# A helical minibinder against a BetI-type repressor domain

Target, a BetI-type transcriptional repressor C-terminal domain-containing protein from an Actinomycetota bacterium: MRYLVEEDVAYQKVWLELQALAWSQPGLRERVARVHGEWRGVLLEAFERARVEHSIDIPVGVLVTLVTTFNEGVILNRASGISDGHAELLEWIERWLGDGDRGAQ

Starting binder, 71 residues: SEEEEEIDEIIDEAKEVIGGLPTLKILLFINSVFDDDDDEEEELIKIIEVQRKKFEKIAEPIAKYLGIRLN

This is the structural model for those sequences.
């Protein structure tokens, strides 16, 4: 799980600066969104396989959005030296997925 | 224009890294959560390391364009 919240500081700087620049440049914004959408498709396929194989009753789109949004939020917070709650939330997500029964929540 | 071509090239060169590293890390997360396969985990880690090396080769050109320092 540390792979989502650790390392690659140089990568994280580039990613954040590109997104900040995309905020002000519509053409770059469109390109960044396209790249994100392509990789989202890869994640949808991976999560769908895991969902079926392990009989998880959670919509794939929800899982992908949760994990990707959490990862980007971690990157943003880390840029300010904030890591409060990240490990705890990740552990909660792991338990929730391992529970496998959204009705029991 | 020349600036547009540089941005296109930076996005093209970084496309594999900008989307790939987060995706590979999330694939590791999927494998970890479902406690699936140690061999798959090791293979994903090796692929991630290859992607990190690719990023290192293009990081300075991208950082210079963006006006940032990587350290």
């Amino acid at each position: 799980m540390r792979y989502l919240v650790e390392e690659d500081v140089a990568y994280q700087k580039v990613w954040l600066e590109l997104q900040a620049l995309a905020w002000s440049q519509p053409g770059l914004r469109e390109r960044v969104a396209r790249v994100h959408g392509e990789w989202r498709g890869v994640l949808l396929e991976a999560f769908e396989r895991a969902r079926v194989e392990h009989s998880i009753d959670i919509p794939v789109g929800v899982l992908v959005t949760l994990v990707t949004t959490f990862n980007e939020g971690v990157i943003l917070n880390r840029a300010s030296g904030i890591s409060d709650g990240h490990a705890e939330l990740l552990e909660w997500i792991e338990r929730w997925l391992g529970d496998g029964d959204r009705g029991a929540q | 224009s020349e600036e547009e071509e540089e941005i296109d090239e930076i996005i093209d060169e970084a496309k594999e890294v900008i989307g790939g590293l987060p995706t590979l890390k999330i694939l590791l997360f999927i494998n970890s959560v479902f406690d699936d396969d140690d061999d798959e985990e090791e293979e994903l880690i090796k692929i991630i390391e290859v992607q990190r090396k690719k990023f290192e080769k293009i990081a300075e050109p991208i950082a210079k364009y963006l006006g940032i320092r990587l350290n």

The site was largely helical and hydrophobic. Binder helix 1 ran from target R31, past W39 and L43, to F47 and L97, while helix 2 and the tail lay against target A10, Y11 and V14. All structures and outcomes were computed, with each change judged from a predicted interface rather than an experiment. Every candidate was built on the working design, the best so far.

## The perimeter of the interface

The first candidate was I7→K/I68→L. Binder I7 had no steady contact, while I68 rested on target K13, V14 and E17. The model suggested that the pair greatly hindered recognition. No reliable pose emerged, so neither the new charge nor the altered branching could be singled out.

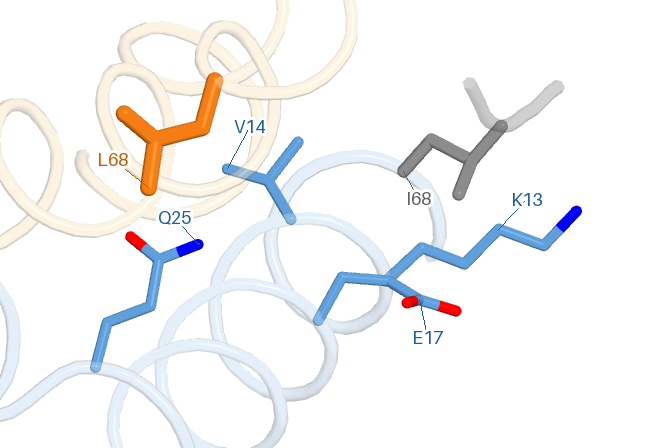
I68→L overlaid on the earlier pose near target K13, V14 and E17, with the old side chain gray, the new one orange and target residues blue. These views use one predicted model apiece and draw its polar contacts as dashes; only those that persist from model to model count as bonds in the text.

F34→Q was examined next, replacing a ring that lay against target A50, H54 and I56. Predicted binding fell sharply, and the binder could not be placed with confidence. A polar amide was probably a poor substitute for a broad nonpolar surface.

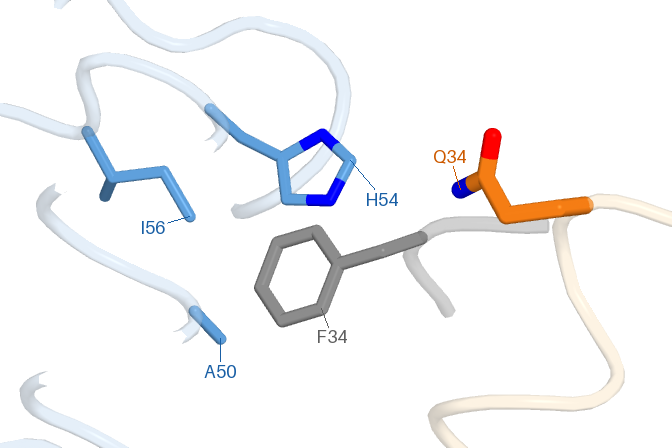
F34→Q overlaid on the earlier pose near target A50, H54 and I56.

In L28→F/E41→D, binder L28 had packed against target Y3, and E41 had no lasting partner. Relative to the working design, the pair weakened the predicted association. The pose was uncertain, though crowding by the larger ring was one possibility.

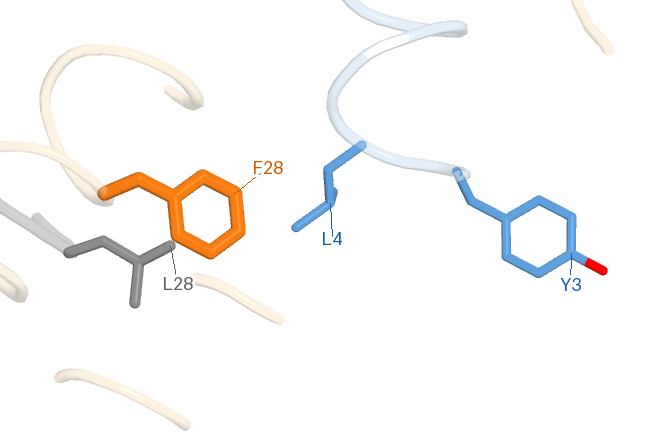
L28→F beside target Y3 and L4.

E16→N/L66→P changed a glutamate that grazed target W39 and a leucine seated on target V14 and L18. The model indicated poorer recognition and gave no dependable pose. Proline, lacking a backbone NH, may have disturbed helix 2.

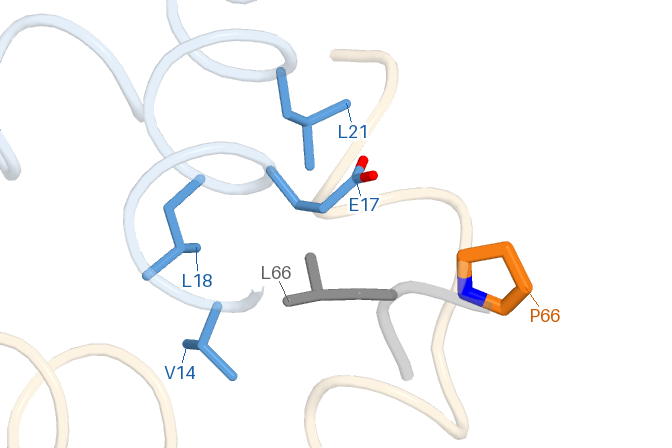
L66→P overlaid on the earlier pose near target V14, E17 and L18.

## The hydrophobic faces of both helices

V17→M/T23→G altered the residues touching target Y11 and target W39, V42 and L43, respectively. Computed binding was greatly diminished, with no trustworthy arrangement of the chains. Glycine removed a packing side chain and may have loosened the helix, although methionine could also have contributed.

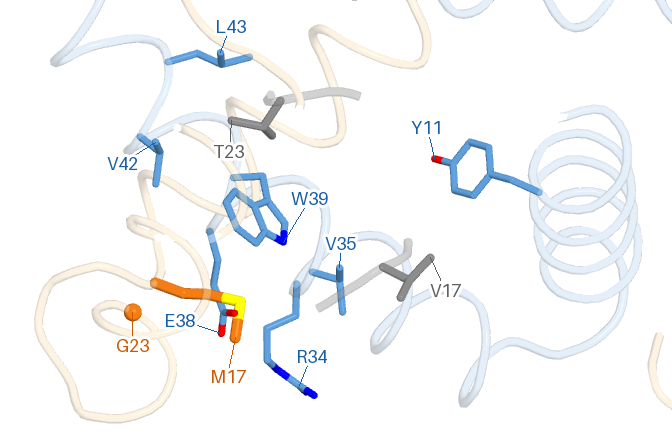
V17→M/T23→G overlaid on the earlier pose near target Y11, W39, V42 and L43.

Before F29→M/I30→W, binder F29 occupied a pocket of target M1, L4, L90, I93, E94 and L97, and I30 touched target F47. The modelled association was about unchanged, and the working design stayed. M29 contacted only target V67, whereas W30 spread across F47, A50 and L97. One ring may have compensated for the loss of the other.

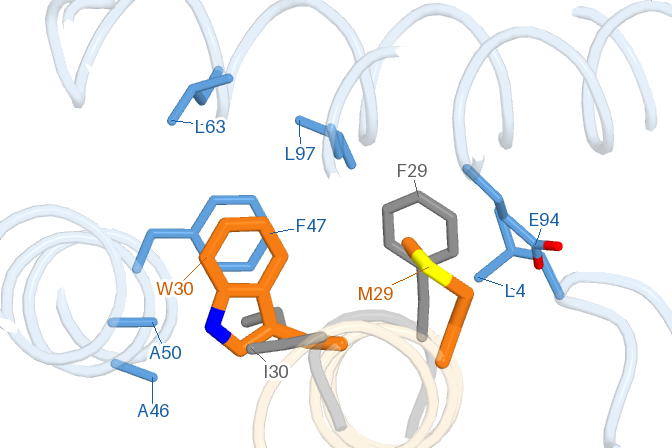
F29→M/I30→W among target L4, F47, A50 and L97.

L27→V/I62→Q replaced residues that brushed target A46 and packed against target V14, respectively. The model suggested that this hindered recognition, and it left the pose unresolved. Either a shorter side chain in helix 1 or a polar one against valine might have cost nonpolar packing.

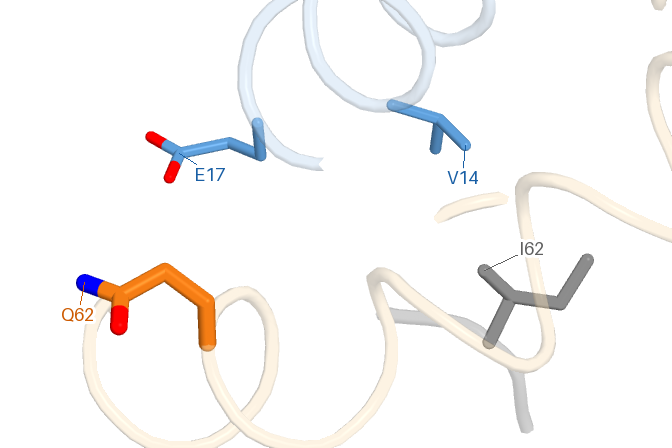
I62→Q overlaid on the earlier pose near target V14 and E17.

E16→A/R52→E was then examined, removing the glutamate near target W39 and the arginine paired with target D8. Predicted binding was essentially unaffected, and the pair was not kept. The salt bridge and two hydrogen bonds elsewhere disappeared, while binder K25 and I26 gained packing on target Y11 and N71. That bridge appeared dispensable here.

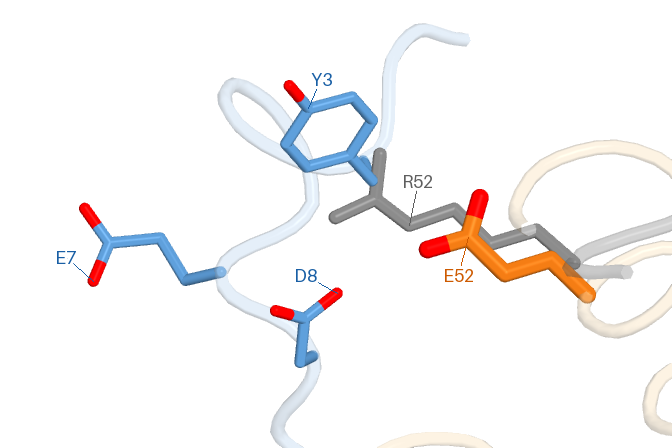
R52→E near target Y3, E7 and D8.

L66→I/L70→Q changed the leucines covering target V14 and L18 and target A10, respectively. The predicted association was much weaker than the working design's, and no convincing pose remained. Isoleucine's branching near the backbone may have fitted badly, or glutamine may have been too polar for alanine's methyl group.

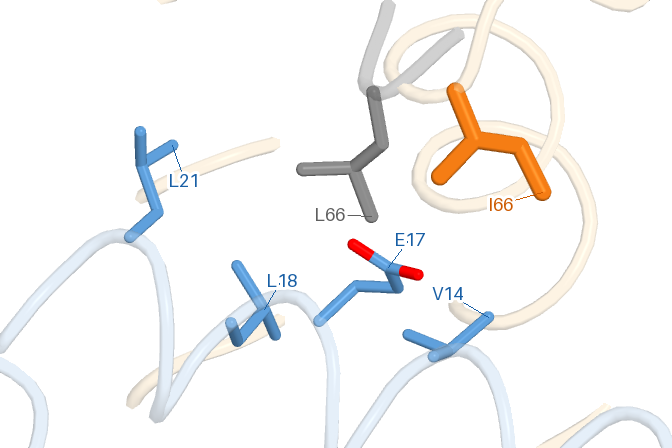
L66→I overlaid on the earlier pose near target V14, E17 and L18.

## The L97 pocket and the R31 flank

F29→W changed only the ring in the pocket lined by target L4, L90, I93, E94 and L97. The model suggested enhanced recognition, and this became the working design. W29 retained those five partners, lost M1, reached F47 and V67, and hydrogen-bonded to E94. Binder E41 also gained a hydrogen bond to target Y3. The indole probably filled the pocket more fully while offering its NH to a polar neighbour.

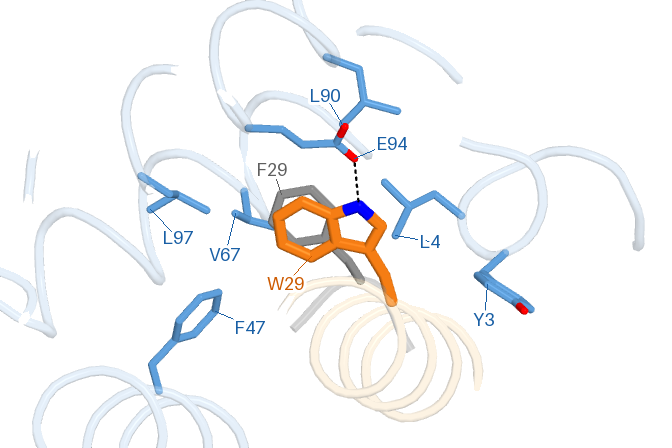
F29→W among target L4, F47, V67, E94 and L97.

D12→S/L70→Y followed, where binder D12 now formed a salt bridge with target R31 and L70 lay on target A10. Computed binding was diminished. S12 had no steady partner, and although Y70 still touched A10, binder L66 lost target V14. The missing polar link or displacement by the bulky tyrosine could have been responsible.

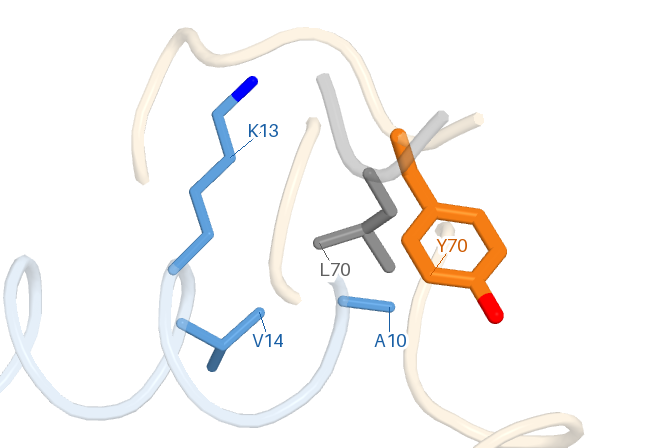
L70→Y beside target A10, K13 and V14.

L28→F/V33→I enlarged the residues against target Y3 and E94, respectively. Compared with the working design, it greatly weakened the predicted association, leaving no credible pose. Both candidates containing F28 had now fared poorly, which hinted at limited room, though neither isolated it.

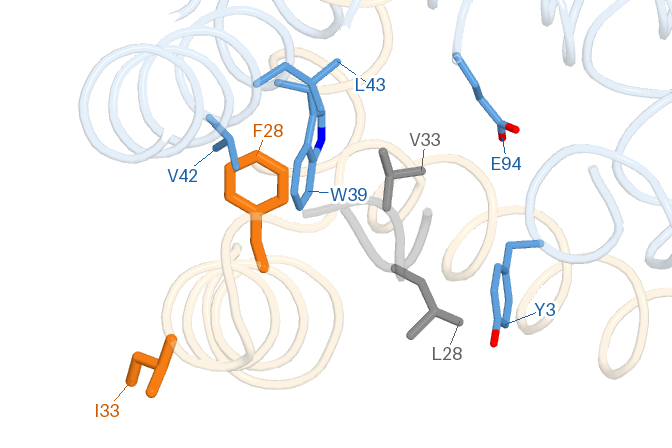
L28→F/V33→I overlaid on the earlier pose near target Y3 and E94.

In K15→L/R52→K, binder K15 had pressed against target V32 and the like-charged R31, while R52 paired with target D8. The model pointed to improved recognition, and both substitutions were carried forward. L15 packed on R31, K52 merely skimmed target Y11, and binder L70 gained target V14. Relief of charge repulsion was a plausible explanation, although the two changes were not separated.

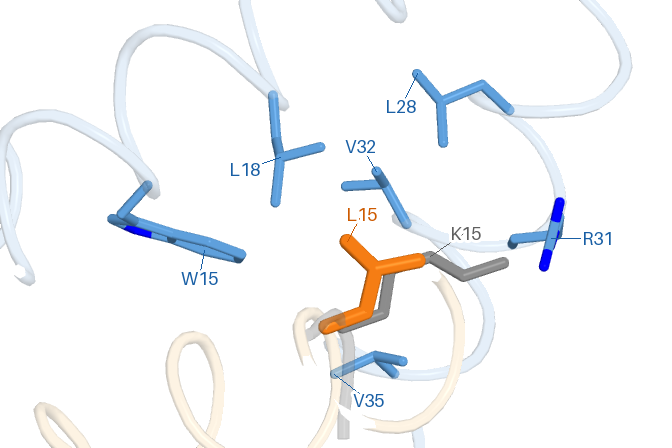
K15→L beside target W15, R31, V32 and V35.

D8→N/I26→F was examined on this background. Binder D8 held target R31 by a salt bridge and a backbone hydrogen bond, and I26 touched target L43, V67, T68 and N71. Predicted binding declined. N8 kept hydrogen bonds to R31 but lost the ion pair, while F26 added target L4 to the existing contacts. The lost charge may have outweighed the extra packing.

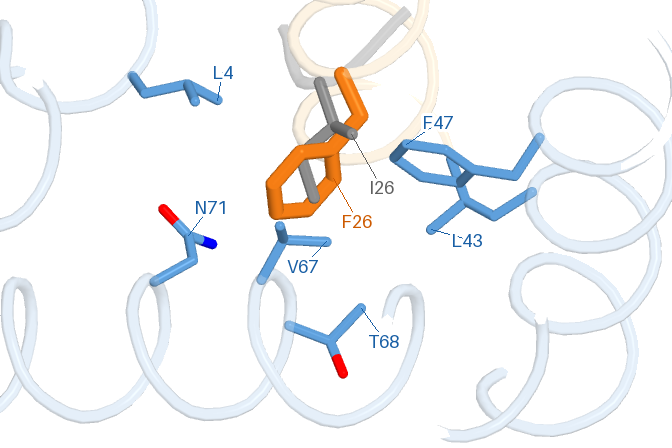
I26→F among target L4, L43, V67 and N71.

## Around Y11 and W39

L21→I/P22→G changed a leucine on target Y11 and a proline in slight contact with target N71 and I75. The pair strengthened the modelled association and entered the working design. I21 stayed on Y11, and G22 had no steady contact. Elsewhere, binder L15 reached target W15, T23 packed on target V42, and K25 hydrogen-bonded to Y11. Removing a mid-helix proline may have let its neighbours settle, though isoleucine could have shared the credit.

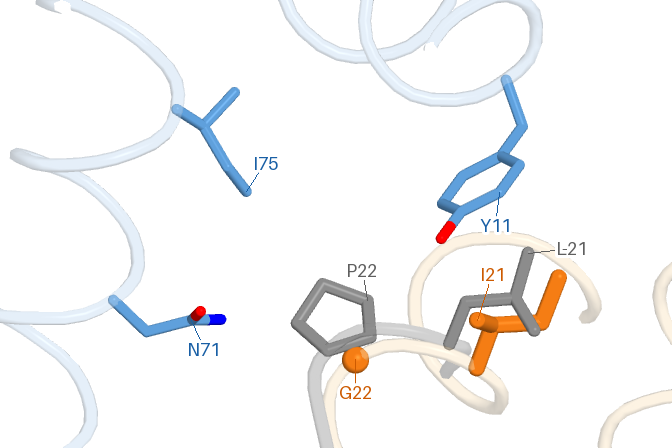
L21→I/P22→G near target Y11, N71 and I75.

A14→L/F55→S replaced an alanine at the edge of target L18 and a ring spanning target A10, Y11 and V14. The model suggested that it hindered recognition. L14 reached V14, but S55 retained only Y11, and binder I18 and L66 both lost V14. Serine probably left a gap in this cluster, or the added leucine pushed its neighbours aside.

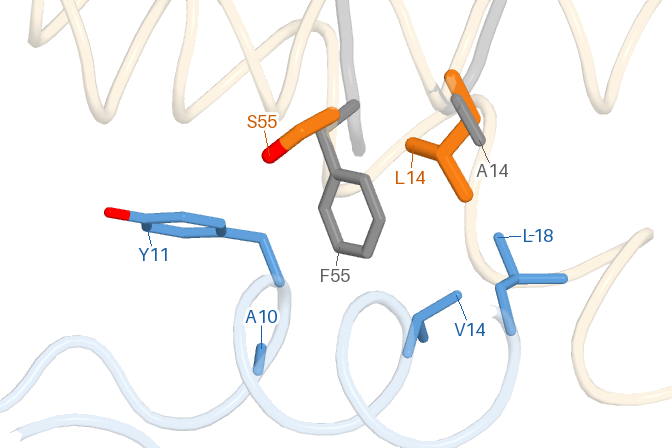
A14→L/F55→S beside target A10, Y11, V14 and L18.

D12→N/E16→Q neutralized the aspartate paired with target R31 and the glutamate bordering target W39. Computed binding was little affected, and the working design was retained. N12 hydrogen-bonded to R31, and Q16 to target E38. These neutral bonds may have made up for the salt bridge.

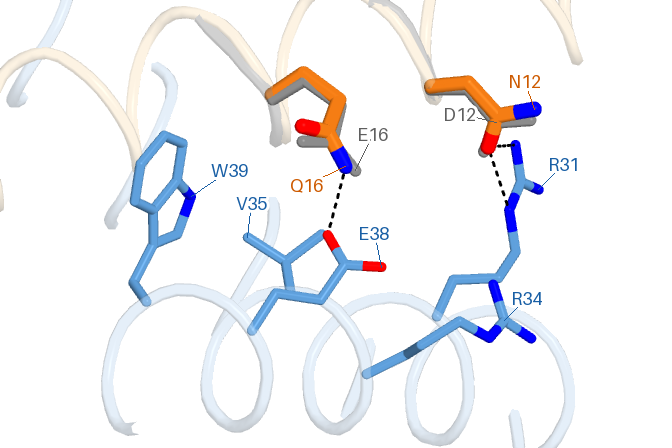
D12→N/E16→Q near target R31, E38 and W39.

In L24→D/I26→F, binder L24 had no steady partner, and I26 lay against target L43, V67 and T68. Relative to the working design, the pair strengthened the predicted association and was adopted. D24 stayed clear of the target, while F26 contacted target L4, W39, L43, V67 and N71. Binder I18 gained W39, and I30 gained L43. The ring probably consolidated the central packing, but its different result alongside D8→N could reflect either companion substitution or the intervening changes at positions 21 and 22.

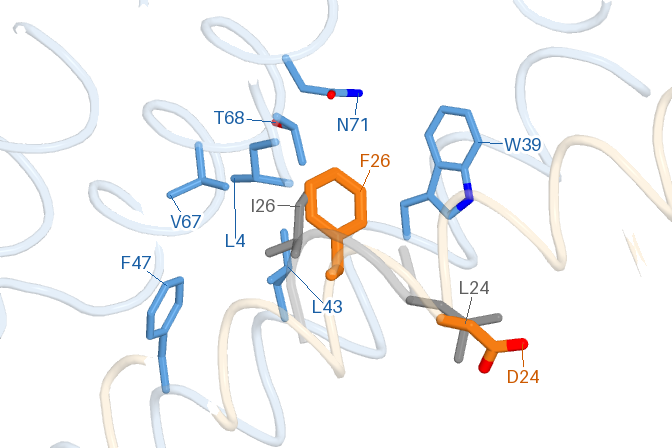
L24→D/I26→F with target L4, W39, L43, V67 and N71.

## The assembled interface

The best design carried K15→L/L21→I/P22→G/L24→D/I26→F/F29→W/R52→K. It had a confidently modelled interface and was predicted to bind far better than the start.

Final binder: SEEEEEIDEIIDEALEVIGGIGTDKFLLWINSVFDDDDDEEEELIKIIEVQKKKFEKIAEPIAKYLGIRLN

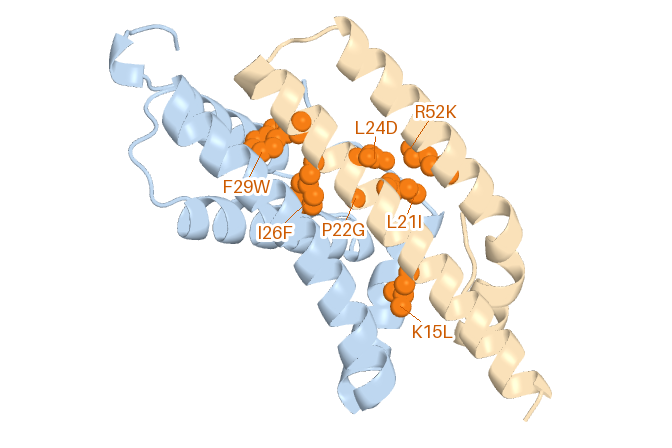
The final complex, with the target pale blue, the binder pale orange and side chains differing from the start as orange spheres.

The predictions favored an aromatic core on binder helix 1. The clearest evidence came from single substitutions: tryptophan at 29 improved on phenylalanine in the pocket by target E94 and L97, and phenylalanine at 34 far outperformed glutamine against target A50, H54 and I56. Phenylalanine at 26 suited the surface around target L43 and V67 in the final context. A second hydrophobic patch, centred on target Y11 and V14, was covered by binder I18, F55, I62, L66, I68 and L70.

Near target R31, the models favored an acid at binder position 8, an acid or asparagine at 12, and leucine over lysine at 15. The salt bridge from position 52 to target D8, present again in the final model, seemed optional. With the caution that these changes came in pairs, the predictions argued against proline at binder position 22 or 66, glycine at 23, extra bulk at 28, and polar replacements at 55, 62 or 70.